Q: The target is an RES family NAD+ phosphorylase from Trueperaceae: MIRSYRLAITDSLLAAFRPRGARARWNSEGTILVYTSEHPALAALEILGGWEVYTTLSGYHLYRCAFDEALVRAAPREIDIFDESRTRAYGDAWVRAQQSAVLKVRSVVVPESYNYLLNPHHPDFLSQVELTPLGPFVFDKRVERLIQQAKREP

The starting minibinder is: GVEEMRAEARRRLEAAYEKAPPVLRGNILMAMEWLDESVKTEDELRYFAEIVARIERNLEERARRAQ

The predicted pose of the binder on its target:
């Protein structure tokens, strides 16, 4: 049983895992998938790594996914994870082909760490991926102050 | 028709929700949202019915393992 984690600004499980098509590292605009991380700390760092896009660090809730390793495919190690055109093309193809319910990818934020991408339209996702709300998640106030300071300074 | 296929899929999902353990109820609600917002054509409803059948099969298998 593998566990992965997602932080979202909502206390609604449904909203936290609602299919999204916003462009990201592993998907083009319009490709529906959900990003989760192997650990809550990684999920938090992934959010902080995108701070220029996010305007707040408040209101987050933590969610856990649990699934059998048989649902997982790993992205090839040959993919240069810093080449977004390559990672995006791979993720789009993975979703389109419904190769697996879960795709394991290396994190660009933390070495030796993995994110788990979910295809919510895959037949095995809706039937076999367990979802659990874990309640509010609060970023350290020092982190929040640093982010707000960085946004105000020219 | 399409409306009858949609109503049947919804009825099956509602029944599945009542049987589901808490950890799978969110998934069934997501399936209902998908049905309401994205599944429109007869072909899409046929495919969606296969998803519903997988949900039902998983719930039956979990119940059998709990014996």
């Amino acid at each position: 049983m593998i566990r992965s984690y997602r932080l979202a600004i909502t206390d609604s499980l449904l909203a936290a895992f609602r299919p999204r098509g916003a462009r990201a590292r592993w998907n083009s605009e319009g490709t529906i998938l959900v990003y989760t991380s192997e650990h809550p700390a990684l999920a938090a760092l992934e959010i902080l790594g995108g701070w220029e896009v996010y305007t707040t660090l408040s209101g987050y809730h933590l969610y856990r996914c649990a699934f059998d390793e048989a649902l997982v495919r790993a992205a090839p190690r040959e993919i240069d994870i810093f080449d977004e055109s390559r990672t995006r093309a791979y993720g789009d193809a993975w979703v389109r082909a419904q190769q697996s319910a879960v795709l394991k990818v290396r994190s660009v934020v933390v070495p030796e760490s993995y994110n788990y991408l979910l295809n919510p339209h895959h037949p095995d996702f809706l039937s076999q991926v367990e979802l659990t709300p874990l309640g509010p998640f609060v970023f350290d106030k020092r982190v929040e102050r640093l982010i707000q300071q960085a946004k105000r300074e020219p | 028709g399409v409306e009858e296929m949609r109503a049947e899929a919804r009825r099956r999902l509602e029944a599945a929700y009542e049987k589901a353990p808490p950890v799978l109820r969110g998934n069934i609600l997501m399936a209902m949202e998908w049905l309401d917002e994205s599944v429109k054509t007869e072909d899409e409803l046929r495919y969606f019915a296969e998803i519903v059948a997988r949900i039902e099969r998983n719930l039956e298998e979990r119940a059998r393992r709990a014996q």

A: Every structure and binding effect here is a computational prediction, not a measurement.

Q: Binder Val23, in helix 2, rests against target Glu130 and shares a backbone hydrogen bond with target Leu131. Does V23R bind more poorly than the start?

A: No, it is predicted to bind more strongly and becomes the running best. Arg23 keeps both contacts and adds a salt bridge to Glu130, which may help despite the like charge of nearby binder Arg64.

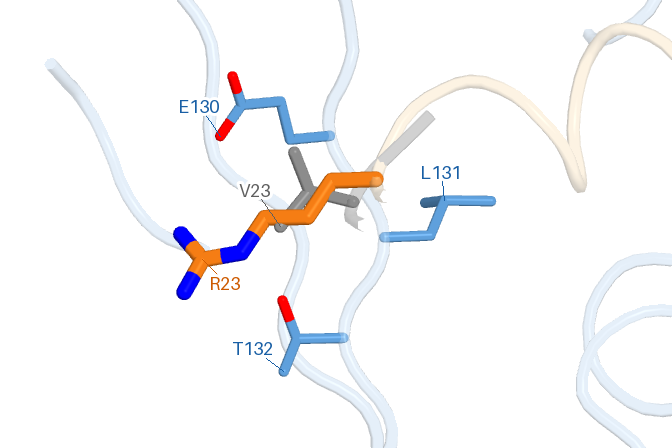
V23R beside target Glu130, Leu131 and Thr132, with the old side chain gray, the new one orange and target residues blue. Throughout, dashed lines are the polar contacts of just the one model drawn; the text follows the consensus of the predictions, so the two can differ.

Q: R23L replaces that salt-bridging arginine. Is binding increased, decreased or unchanged?

A: Increased, in the prediction, so Leu23 carries forward. It retains the Glu130 packing and the backbone bond. The salt bridge appears dispensable, and removing repulsion from binder Arg64 may outweigh its loss.

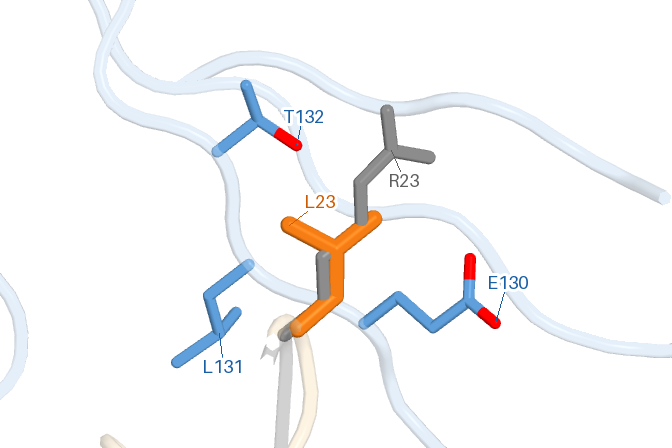
R23L beside target Glu130, Leu131 and Thr132.

Q: Binder Arg62, in helix 3, forms a salt bridge with target Glu130. How would you characterise R62W?

A: Very unfavourable for predicted binding. No reliable binding arrangement emerges, perhaps because bulky, neutral tryptophan cannot replace the charge pairing.

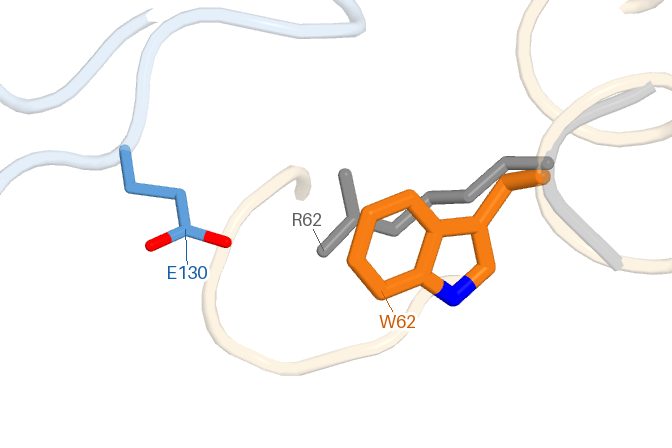
R62W superimposed on the earlier design's pose, with target Glu130.

Q: Binder Leu24 lies against target Ser127, Gln128, Val129 and Glu130. Would L24M impair recognition?

A: Yes, predicted recognition suffers badly, and the binder's placement becomes uncertain. Methionine is also hydrophobic, so leucine's branched shape may be what suits this stretch.

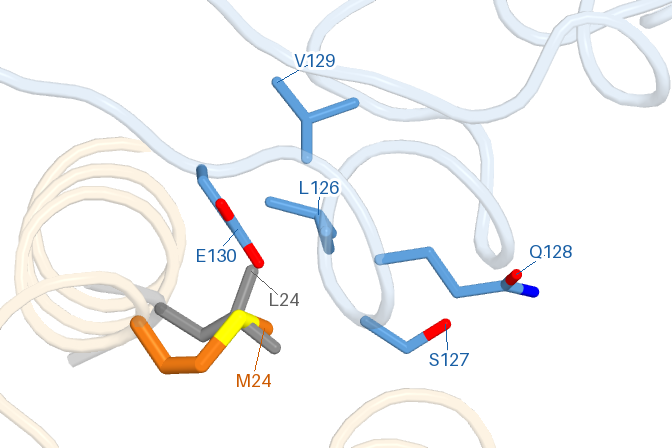
L24M with target Leu126 through Glu130.

Q: Binder Trp34 contacts target His121 and Leu126. True or false: W34N would outperform the running best.

A: False, it is expected to fall far short. The complex is not reliably modelled, but a small polar amide probably cannot cover the surface that tryptophan's rings do.

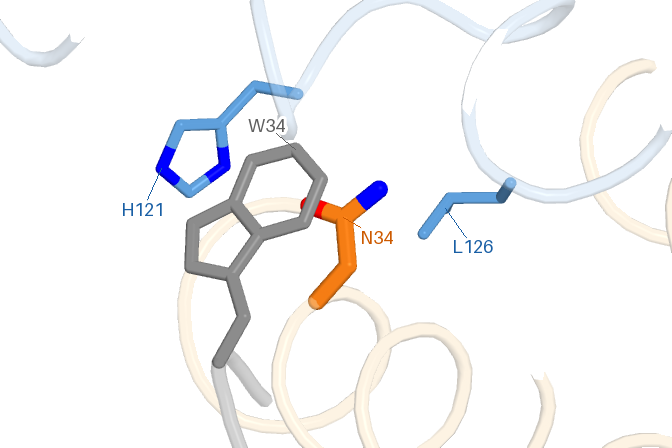
W34N with target His121 and Leu126.

Q: L24F also replaces the leucine lying along target Ser127 through Glu130. Can you summarise the consequence?

A: Greatly reduced predicted binding. Phe24 touches only Ser127, and the binder loses hydrogen bonds to the backbone of target Phe125 and Leu131. The rigid ring seems to unsettle its neighbours.

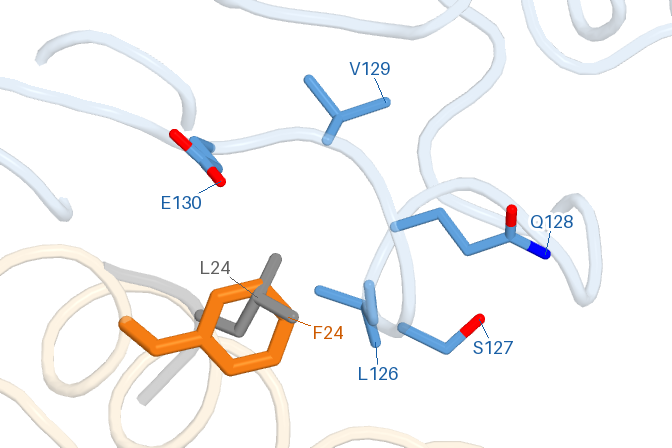
L24F with target Leu126 through Glu130.

Q: Binder Asn58 hydrogen-bonds to target Asp124 and Ser127 and touches Gln128. Is N58Y a poorer binder than the running best?

A: Yes, far poorer by prediction, with no dependable pose. Tyrosine is probably too long to reproduce the short amide's bonds.

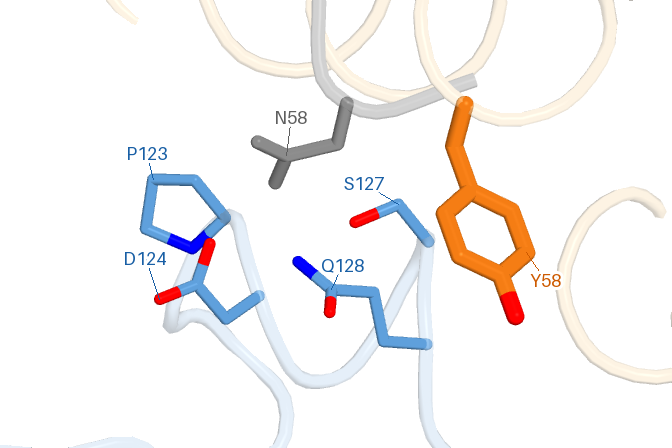
N58Y with target Pro123, Asp124, Ser127 and Gln128.

Q: Binder Asn27 hydrogen-bonds to the target backbone at Phe125 and Val129, nestling against Leu126 and Leu131. How would you classify binding after N27L?

A: Sharply decreased in the calculation, which leaves the docking unresolved. Leucine is similar in size, but its side chain cannot form hydrogen bonds, likely leaving those backbone groups unsatisfied.

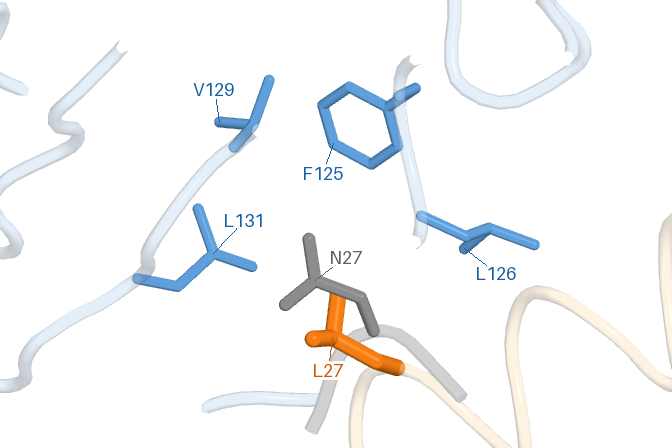
N27L with target Phe125, Leu126, Val129 and Leu131.

Q: Binder Leu59 leans on target Ser127. What is the effect of L59D?

A: Unfavourable: computed binding suffers greatly, and no convincing complex forms. Aspartate may lose the packing while putting a charge where water has limited access.

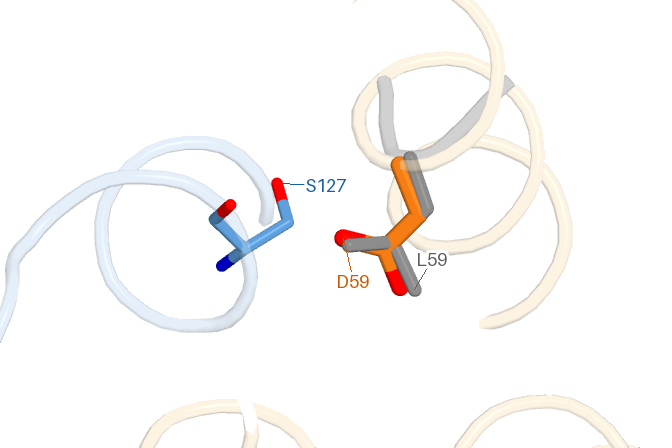
L59D superimposed on the earlier design's pose, with target Ser127.

Q: N58M replaces the amide bonded to target Asp124 and Ser127. Is it true that recognition would be impaired?

A: True, and severely, as modelled. Met58 merely touches Ser127, while binder Leu23 loses its contacts with target Glu130 and Leu131. Together with N58Y, this suggests a need for a compact hydrogen-bonding side chain.

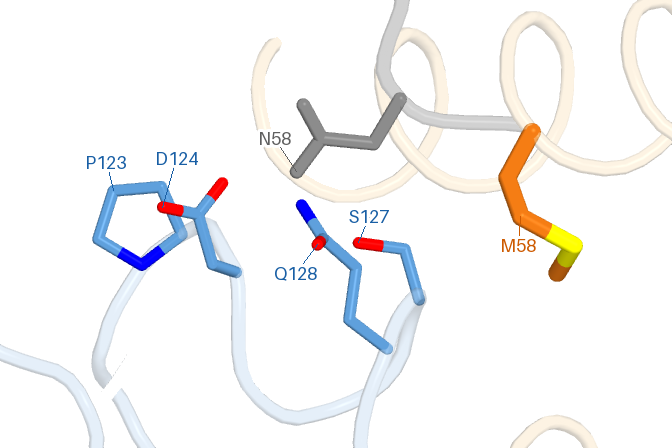
N58M with target Pro123, Asp124, Ser127 and Gln128.

Q: L59I swaps the leucine against target Ser127 for its isomer. Would it beat the running best?

A: No, it is predicted to do much worse. Ile59 makes no consistent target contact. Branching closer to the backbone may cost it reach, though one contact hardly explains so large a drop.

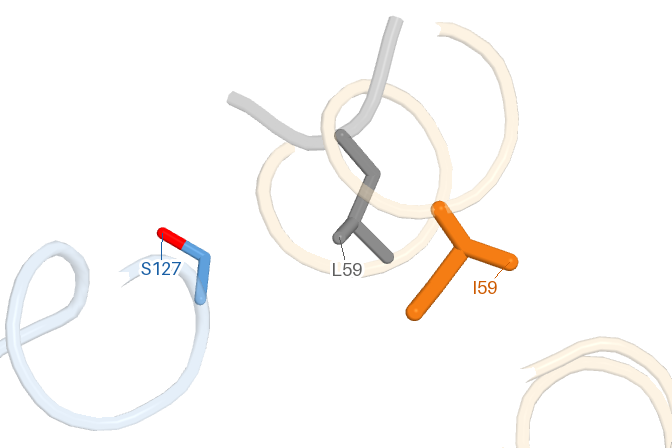
L59I with target Ser127.

Q: Binder Leu23 touches target Glu130 and bonds through its backbone to Leu131. How would you sum up L23Y?

A: Much weaker predicted binding, without a trustworthy pose. Valine, arginine and leucine all fit here, so the broad, stiff ring may be the difficulty.

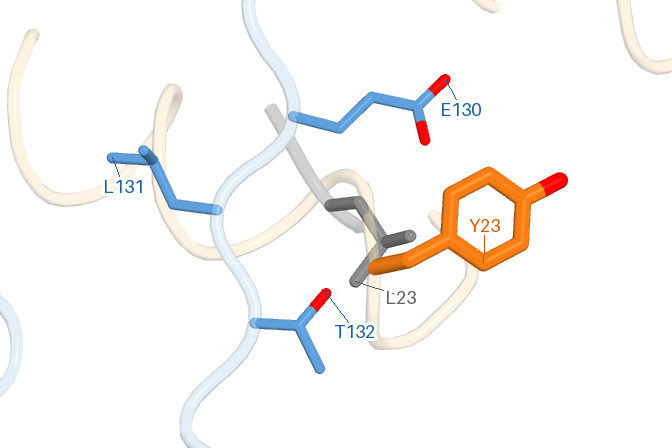
L23Y with target Glu130, Leu131 and Thr132.

Q: L24S changes the leucine spanning target Ser127 through Glu130. Does it bind less well than the running best?

A: Yes, far less well in the prediction, and its position is unclear. Serine probably offers too little packing surface. With the methionine and phenylalanine variants, this points to a close fit for leucine.

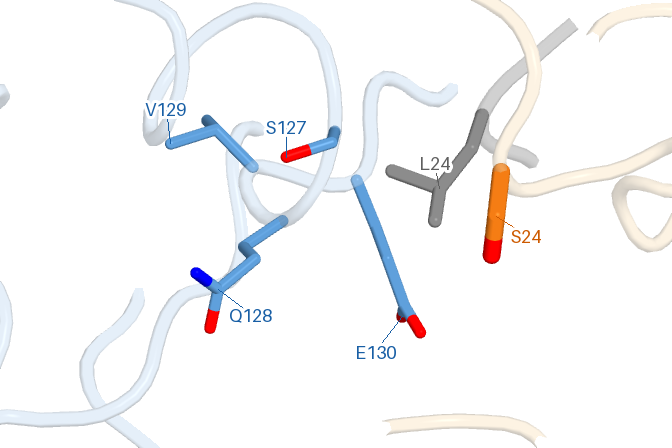
L24S superimposed on the earlier design's pose, with target Ser127 through Glu130.

Q: Binder Gly26, in helix 2, only grazes target Leu13 and Leu14. Does G26V raise binding, lower it or leave it unchanged?

A: It raises predicted binding, and Val26 joins Leu23 in the running best. Valine packs against target Leu13, Leu14 and Leu131, although binder Leu29 loses touch with Leu14. It likely fills a hydrophobic gap that glycine leaves open.

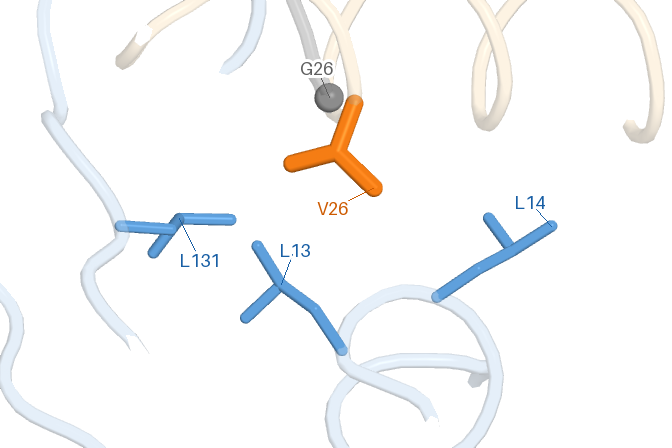
G26V with target Leu13, Leu14 and Leu131.

Q: Binder Ile28 just brushes target Leu126. How would you characterise I28R?

A: Neutral: computed binding is about the same, so Ile28 stays. Arg28 finds no lasting target partner, which may explain the tolerance. Contacts gained and lost elsewhere have little apparent net effect.

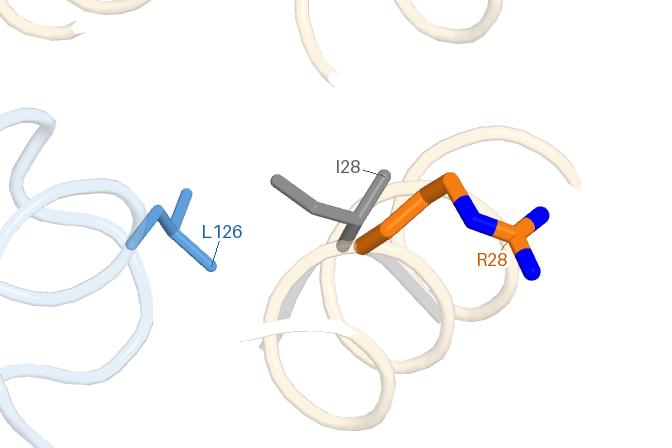
I28R with target Leu126.

Q: Binder Ile51, in helix 3, sits against target Pro123. Would I51F harm recognition?

A: Yes, the predicted harm is large. Phe51 reaches target His121, His122, Pro123 and Leu126, but binder Leu24, Asn27 and Met30 lose contact with target Val129, Leu131 and Leu14, respectively. Extra bulk on helix 3 may disturb the seating of helix 2.

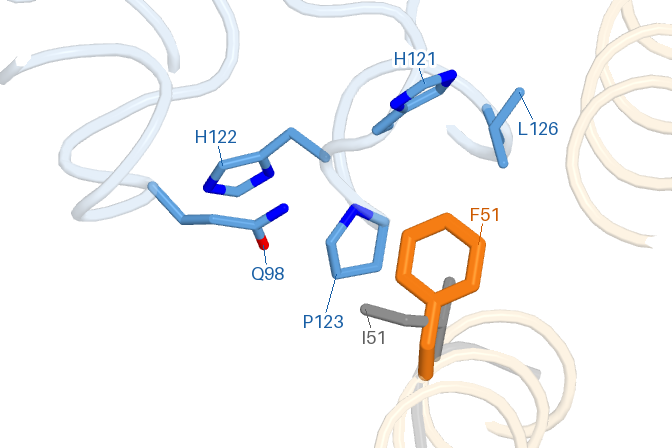
I51F with target Gln98, His121, His122, Pro123 and Leu126.

Q: N27E replaces the asparagine bonded to the backbone of target Phe125 and Val129. True or false: it would surpass the running best.

A: False, it is expected to trail far behind, with no settled pose. Like leucine, charged glutamate has no side-chain hydrogen-bond donor, which suggests that the target backbone needs one here.

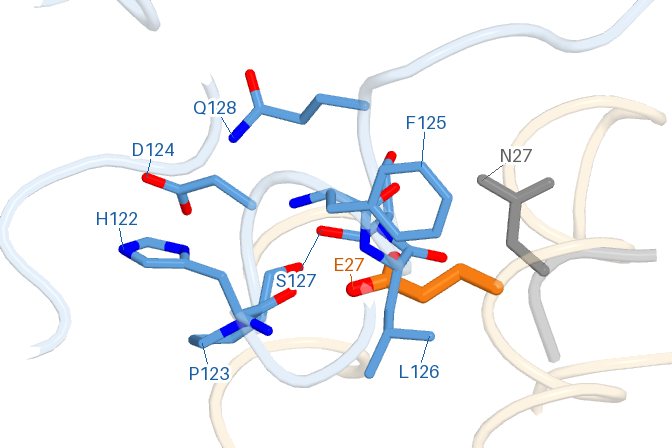
N27E superimposed on the earlier design's pose, with target His122 through Gln128.

Q: With Val26 present, binder Trp34 still covers target His121 and Leu126. What is the consequence of W34N now?

A: Again, greatly reduced predicted binding. Asn34 touches His121 but not Leu126. A salt bridge appears between binder Arg54 and target Asp124, yet apparently cannot make up for the lost hydrophobic cover.

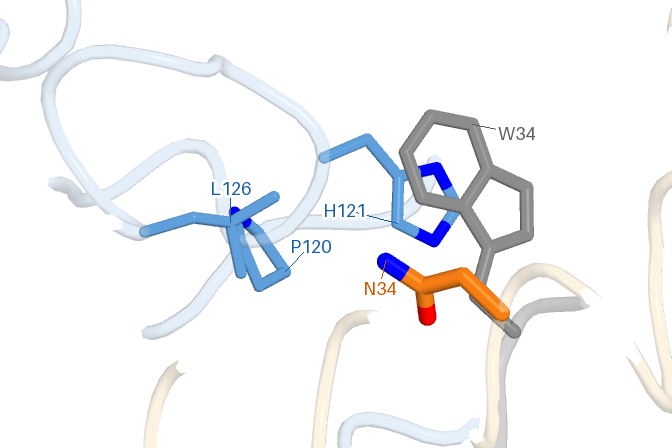
W34N with target Pro120, His121 and Leu126.

Q: Binder Ile55 meets target Pro123, Leu126 and Ser127. Does I55R bind more poorly than the running best?

A: Yes, much more poorly, as computed. Arg55 keeps only Pro123 and Leu126. Despite some new contacts elsewhere, binder Trp34, Asn58 and Arg62 lose their links to target Leu126, Ser127 and Glu130, respectively. A long, charged side chain probably disrupts this largely nonpolar patch.

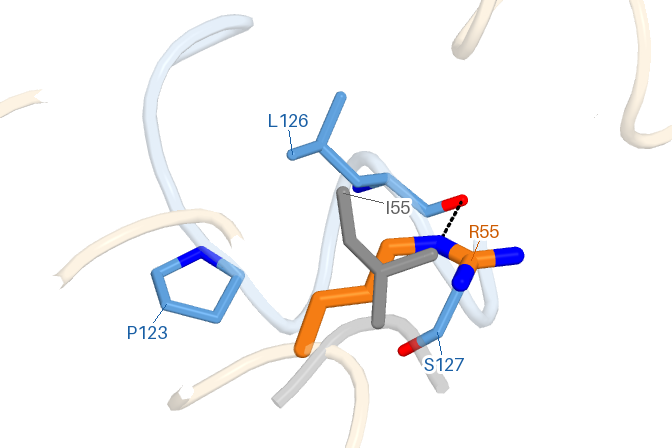
I55R with target Pro123, Leu126 and Ser127.

Q: Which design is best overall?

A: The one carrying V23L and G26V, whose interface is confidently modelled and whose predicted binding is far better than the start's: GVEEMRAEARRRLEAAYEKAPPLLRVNILMAMEWLDESVKTEDELRYFAEIVARIERNLEERARRAQ

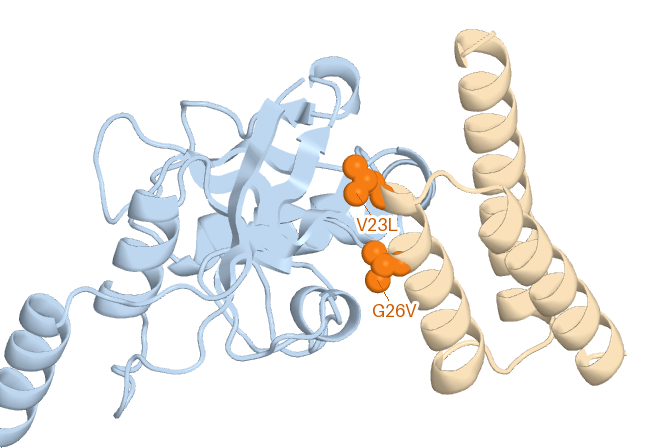
The final complex, with the target pale blue, the binder pale orange and the side chains from V23L and G26V as orange spheres.

Q: What does this target want from a binder?

A: The predictions favour two helices fitted closely around target His121 through Leu131. On binder helix 2, they favour leucines at 23 and 24, a small hydrophobic valine at 26 facing the target's leucine cluster, Asn27 bonding to the target backbone, and a broad aromatic Trp34. Binder Met30 contacts target Leu14, Phe17 and Phe125, and binder Glu33 pairs with target Arg18, though no variant tests either.

On binder helix 3, they favour branched aliphatic Ile51, Ile55 and Leu59, the short amide of Asn58, and positive Arg62 opposite target Glu130. They disfavour aromatic rings at 23, 24, 51, 58 and 62, charges at 27, 55 and 59, and small polar residues at 24 and 34. Even conservative substitutions at 24 and 59 are predicted to be costly, so shape appears to matter as much as chemical class.